A helical minibinder against a DGQHR domain

The target, a DGQHR domain from Enterobacteriaceae: MQLLAWNIGNGDVDCFVTVMNAKHLFNITEVSRAAENPTEGYQRLLSDKRAKSIAAYLDEGNIIPGAIILSTKEGCNLNYDSKNNSLDFEDLASKLFVIDGQHRLYGASKSEKDILLPVCIFSGLNLKQEVQYFLDINSNQSWRAKNITN

The starting binder, 74 residues long: MTKEELIKILKEVLNNPEKGREIAEQHPEAAKEFKEEVKKMSISDFFFFLDNIDEISLPQLIGLVAFIQKIQEQ

Backbone model:
């Protein structure tokens, strides 16, 4: 897959900003593979009700702002050509996971329309950094707003 | 415990391993109970669980703390 993208990283970590079709993105992230053999008491939960509400909102022609924030897993091969602003990658199935925007992505994938989502892809994060970003993003959000934004 | 309070505790544990040990030592039975479950827990499981709960129990808190301790050892 080849995408127009910009690297907004800081030299230590790459962060690629792009736009992706929601149905395609949903199929190549762990969101579509949720709940496979979850830990007891920590089951993965995707709310169909929240997702259907988001899809209906998008079907009415509305826009949900805010990027879907992703991270690469080990073995994900991203090649970035800064000359052409081209991000190239293959075999991404189950090699991207969602740091923020699980329900926005799931809801957008259910829309009757072809939804384009703004996307940020972190590359080069370790597990501690991924958890740190997740906790930082979620520590400043209103829980009421998560029905729309996450 | 609210999600906001939980997230604050987890951030503190992530950046201060002594805090995680202190919490686990206060609840040794819960820490033992979830040791094997935490070994199977993926980072995606961690994210989805936190994103989808409204309220957390003490055993669940101890399990999430143990997950953070696991990633600190890597």

The site includes a hydrophobic stretch of the target, formed by strand residues Phe97 and Ile99 and helical Leu127, Val131, Phe134 and Leu135, which meets the binder's first, fourth and fifth helices. Nearby lie the target's Glu30, Gln102 and a loop bearing Tyr42 and Arg44. Every structure and outcome described here is computed rather than measured. Each trial mutates the working design, the best binder so far.

In the L14K, N52H variant, the predicted bond with the target is weaker than in the starting binder, and no reliable pose emerges. Leu14, in the first helix, rests against the target's Lys128, Val131 and Gln132, so lysine may bring an unwelcome charge. Asn52 only grazes the target, and histidine's share in the loss is unknown.

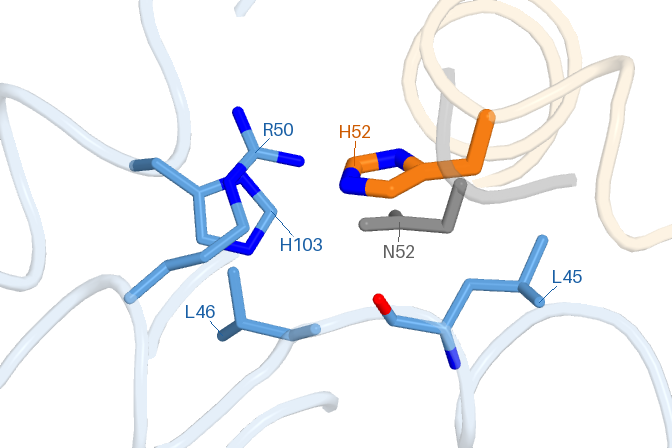
N52H beside target Leu45, Leu46, Arg50 and His103, with the old side chain gray, the new one orange and target residues blue. These views use one predicted model apiece and draw its polar contacts as dashes; the description keeps to bonds found in a majority of the models.

As for F34Y with F67L, the binder is predicted to bind worse, with its placement uncertain. Phe34, in the third helix, lies against the target's Tyr42, while Phe67, in the fifth, brushes the target's Val131. An added hydroxyl or a lost ring could each disturb packing.

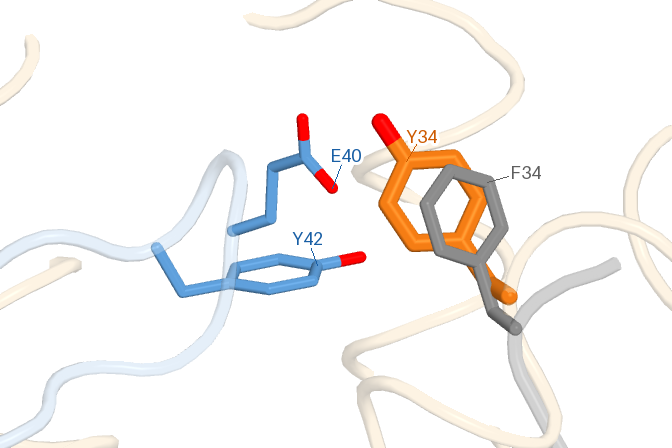
F34Y, overlaid on the earlier pose, near target Glu40 and Tyr42.

The F47W, D51E variant's predicted affinity decreases, again without a dependable pose. Both mutations enlarge fourth-helix side chains. Phe47 already sits among the target's Phe97, Ile99, Glu130, Val131 and Phe134, where tryptophan may not fit. Asp51 makes only glancing contacts.

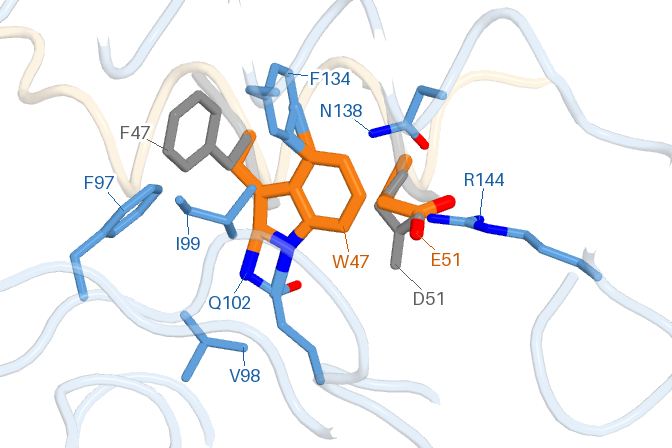
F47W and D51E among target Phe97, Ile99, Gln102 and Phe134.

With E37Q and F47Y, the binder is expected to grip the target about the same. Tyr47 hydrogen-bonds to the target's Glu130 and keeps Phe134, but loses Phe97, Ile99 and Val131, perhaps an even trade. Position 37 stays marginal. The starting binder remains the working design.

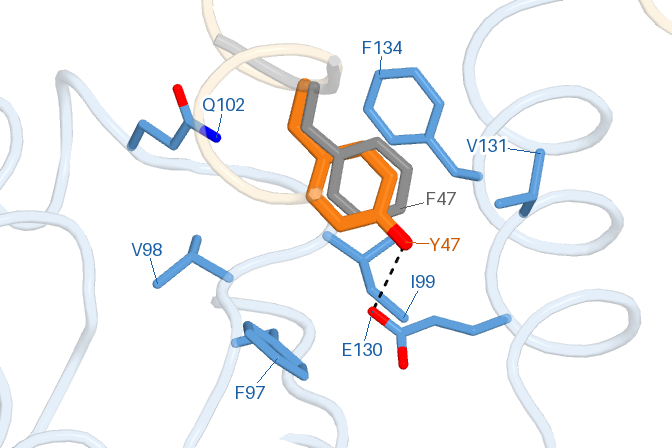
F47Y with target Phe97, Ile99, Glu130 and Phe134.

Modelled engagement of the target by the I43V, F47V variant intensifies, and it becomes the working design. Val43 retains the target's Phe97, Leu127 and Val131, while Val47 retains Ile99 and Phe134. Although each touches less, the binder's Ser44 now reaches the target's Phe97, and its Phe46 reaches Phe134 and Leu135. Smaller hydrophobic side chains may let the fourth helix seat better, outweighing a hydrogen bond lost by the binder's Asn15.

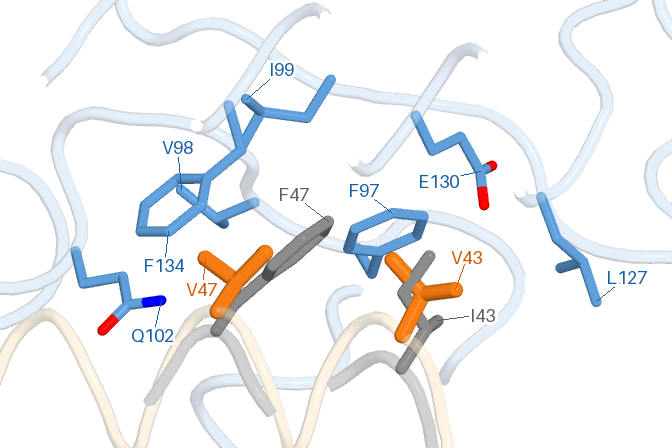
I43V and F47V facing target Phe97, Ile99, Leu127 and Phe134.

In the D45Q, I71W variant, the computed bond is far weaker than in the working design, and the pose is unresolved. Glutamine cannot keep Asp45's salt bridge to the target's Arg44, and tryptophan may crowd the place where Ile71, in the fifth helix, meets the target's Leu127 and Val131.

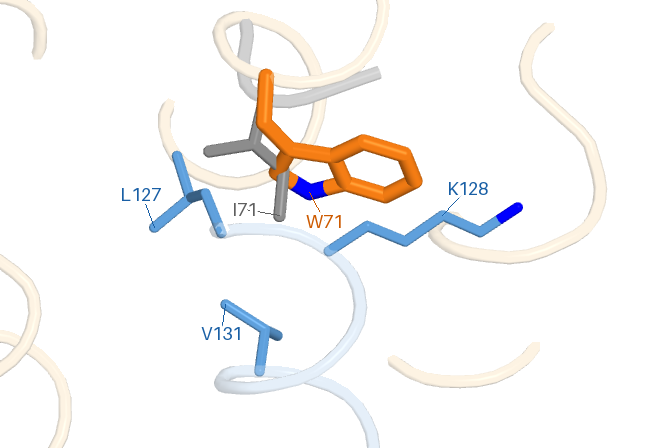
I71W beside target Leu127, Lys128 and Val131.

As for H27N with I71L, predicted binding ends up far worse, with no trustworthy pose. His27 is a loop residue without lasting target contact. Position 71 may therefore need isoleucine's particular branching, although an effect of Asn27 on the binder's fold cannot be excluded.

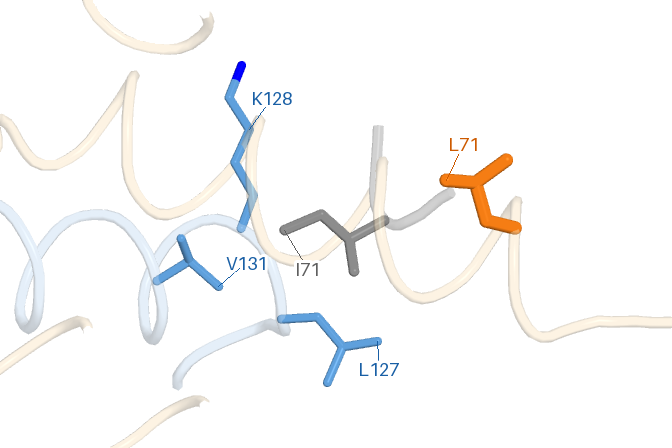
I71L, overlaid on the earlier pose, near target Leu127, Lys128 and Val131.

The F48N, N52S variant's predicted affinity increases, and both fourth-helix mutations are kept. Phe48 lies against the target's Ala34, Arg44, Leu45, Leu46 and Gln102, whereas Asn48 keeps Arg44 and hydrogen-bonds to Glu30 and Gln102. Ser52 gives up asparagine's bonds to the target's Gln102 and His103 for contact with Arg44 and a bond to the Leu45 backbone. Compact polar groups seem to suit this polar patch.

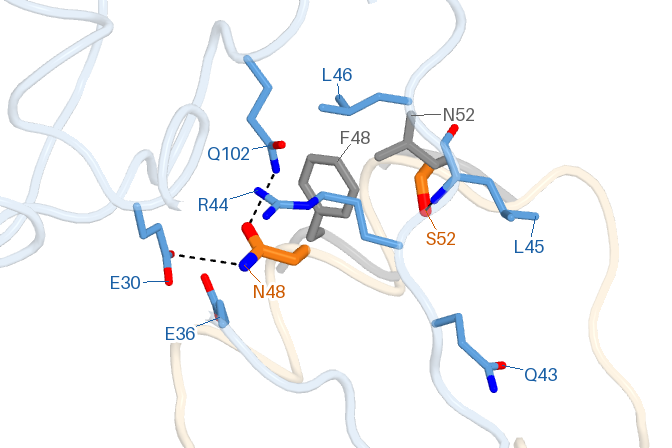
F48N and N52S with target Glu30, Arg44, Leu45 and Gln102.

With K11R and D51S, the binder is predicted to grip better, and the pair is carried forward. Arg11 preserves the first helix's salt bridge to the target's Asp136 and its packing on Leu135, while a hydrogen bond to Ser139 becomes simple contact. Ser51 touches the target's Gln102, which Asp51 hydrogen-bonds. These contacts do not readily explain the gain.

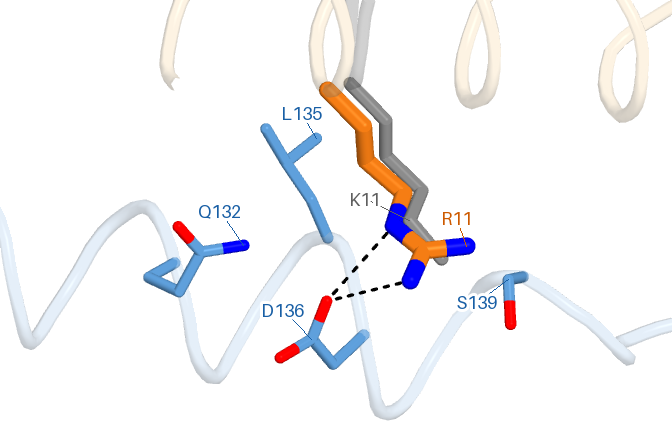
K11R near target Leu135, Asp136 and Ser139.

Predicted engagement by the V43N, Q74V variant wanes sharply, leaving no credible pose. Val43 nestles among the target's Phe97, Leu127, Glu130 and Val131, a largely nonpolar setting where an amide is probably costly to bury. The binder's terminal Gln74 only skims the target's Leu127, making it the less likely cause.

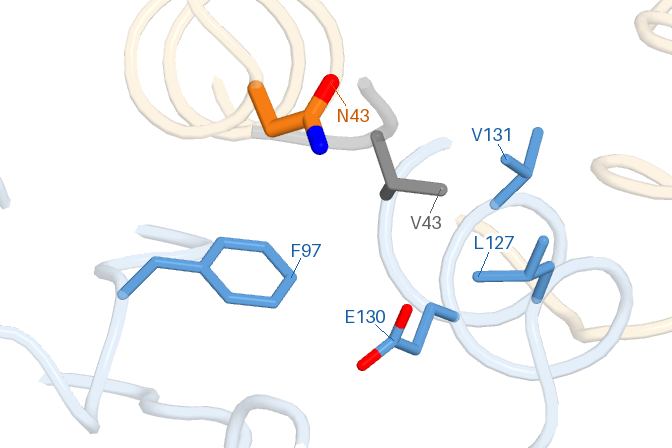
V43N, overlaid on the earlier pose, among target Phe97, Leu127, Glu130 and Val131.

In the S44P, D45E variant, the modelled bond is far weaker. Pro44 keeps serine's contact with the target's Phe97 but loses its hydrogen bond to Glu30. Position 45 hardly contacts the target before or after. Elsewhere, the binder's Phe34 and Gln60 lose the target's Gly41, and its Asn48 loses Arg44, suggesting a poorer fit along the loop.

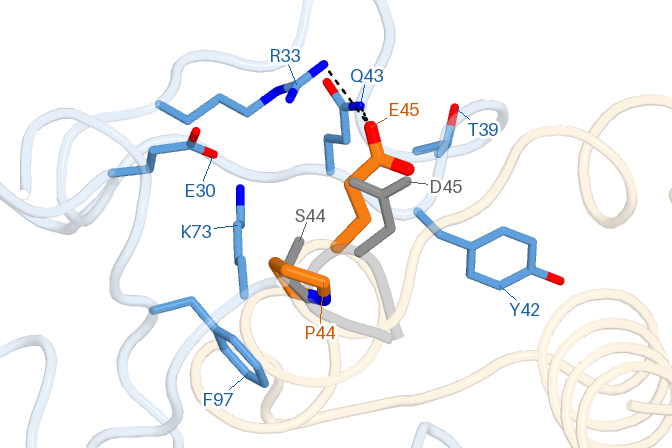
S44P and D45E near target Glu30, Thr39, Tyr42 and Phe97.

As for S44P with I53N, the binder ends up with better predicted binding and becomes the working design. Pro44 again keeps the target's Phe97 and forgoes Glu30. In the loop after the fourth helix, Ile53 has no steady target partner, but Asn53 hydrogen-bonds to the target's Gln43 backbone. The binder's Asp45 now forms a salt bridge with the target's Arg44, whose backbone also bonds to the binder's Ser52. Proline is evidently tolerable here, which casts suspicion on Glu45 in the previous trial.

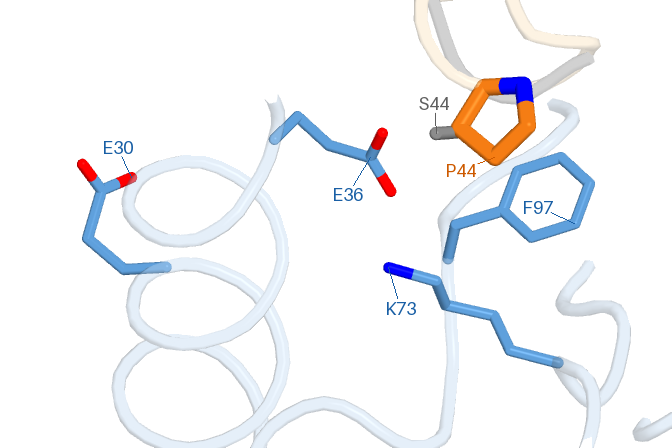
S44P beside target Glu30 and Phe97.

The L6A, K8L variant's computed affinity increases, and both first-helix mutations stay. Position 6 makes no steady target contact in either form, and Leu8, replacing an unengaged lysine, only brushes the target's Ser139. The binder's Asn15 regains its hydrogen bond to the target's Gln132, so any benefit may be indirect, through the set of the helix.

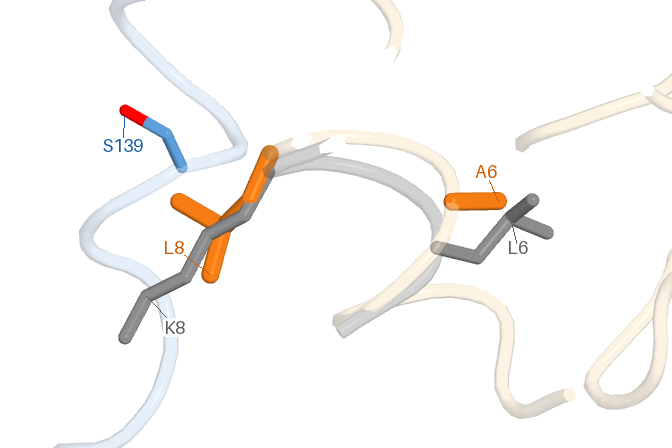
L6A and K8L, shown with target Ser139.

With E37R and N48H, the binder is expected to grip worse. Arg37 gives up glutamate's packing against the target's Tyr42 and merely skirts the adjacent loop residues. His48 adds a hydrogen bond to the target's Arg44, but the binder's Asp45 loses packing there and its Ser51 loses Gln102. The new bond apparently does not repay the disturbance.

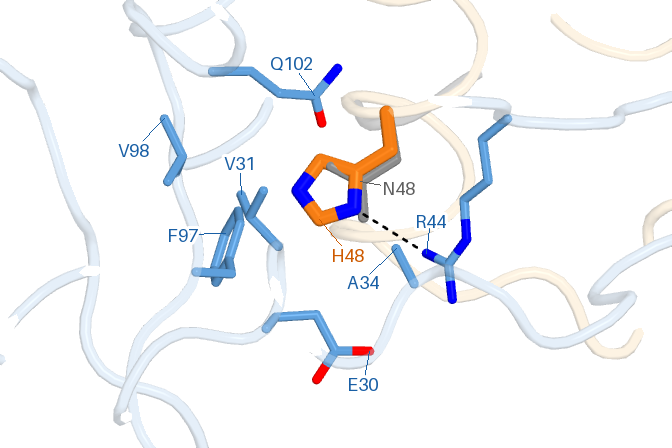
N48H among target Glu30, Arg44, Phe97 and Gln102.

Modelled engagement by the F34E, Q74W variant wanes. Glu34 trades the ring's packing on the target's Gly41 and Tyr42 for a hydrogen bond to Tyr42, and Trp74 finds no lasting contact. The binder's Asp45 shifts to the target's Gln43, losing its salt bridge with Arg44. Together with F34Y, this suggests that position 34 prefers a nonpolar ring.

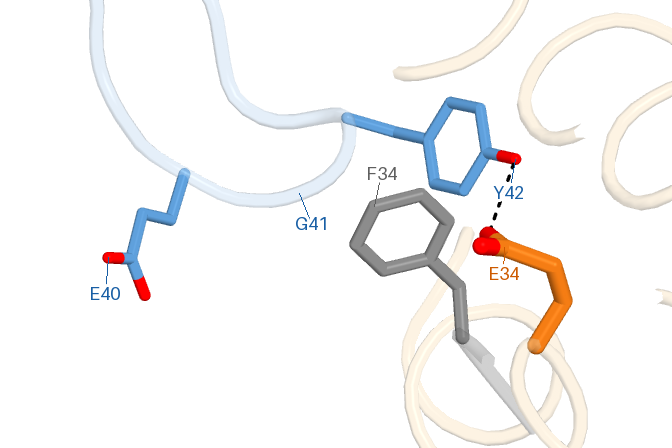
F34E next to target Glu40, Gly41 and Tyr42.

In the S52D, Q60D variant, the predicted bond is far weaker, and the working design stands. Asp52 loses serine's hydrogen bonds to the backbone of the target's Arg44 and Leu45. In the fifth helix, Asp60 loses glutamine's hold on the target's Gly41 and Tyr42, and the binder's Phe34 also lets go of both. A carboxylate cannot donate hydrogen bonds to backbone carbonyls, which may explain the release of the loop.

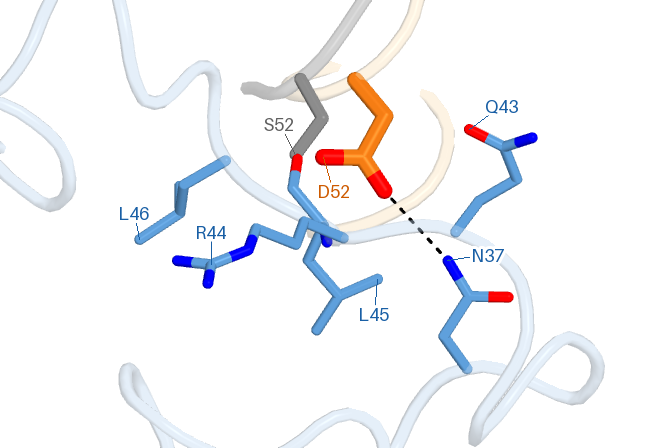
S52D near target Gln43, Arg44, Leu45 and Leu46.

The best design overall carries L6A, K8L, K11R, I43V, S44P, F47V, F48N, D51S, N52S and I53N. It is predicted to bind far better than the starting binder, with a confidently modelled interface.

Its sequence: MTKEEAILILREVLNNPEKGREIAEQHPEAAKEFKEEVKKMSVPDFVNFLSSNDEISLPQLIGLVAFIQKIQEQ

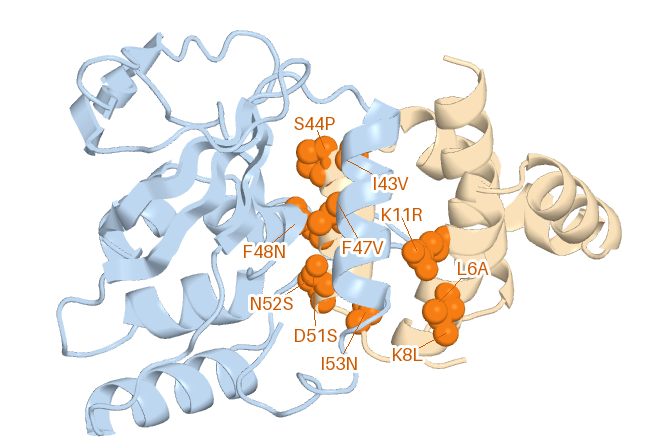
The final complex, with the target pale blue, the binder pale orange and side chains that differ from the start as orange spheres.

Because the mutations come in pairs, individual preferences remain inferences. Against the target's hydrophobic stretch, the predictions favor small nonpolar side chains at binder positions 43 and 47, supported by Leu14, Phe46 and Ile71, with Arg11 paired to the target's Asp136. Around the target's loop and Gln102, they favor compact polar residues at 48, 51, 52 and 53 and Gln60, several of which bond to the target's backbone. They also favor Asp45 beside the target's Arg44, and Phe34 against its Tyr42. The changes to avoid appear to be charge or polarity at 14, 34 and 43, extra bulk at 48, tryptophan at 47, replacement of Asp45 or Ile71, and aspartate at 52 and 60.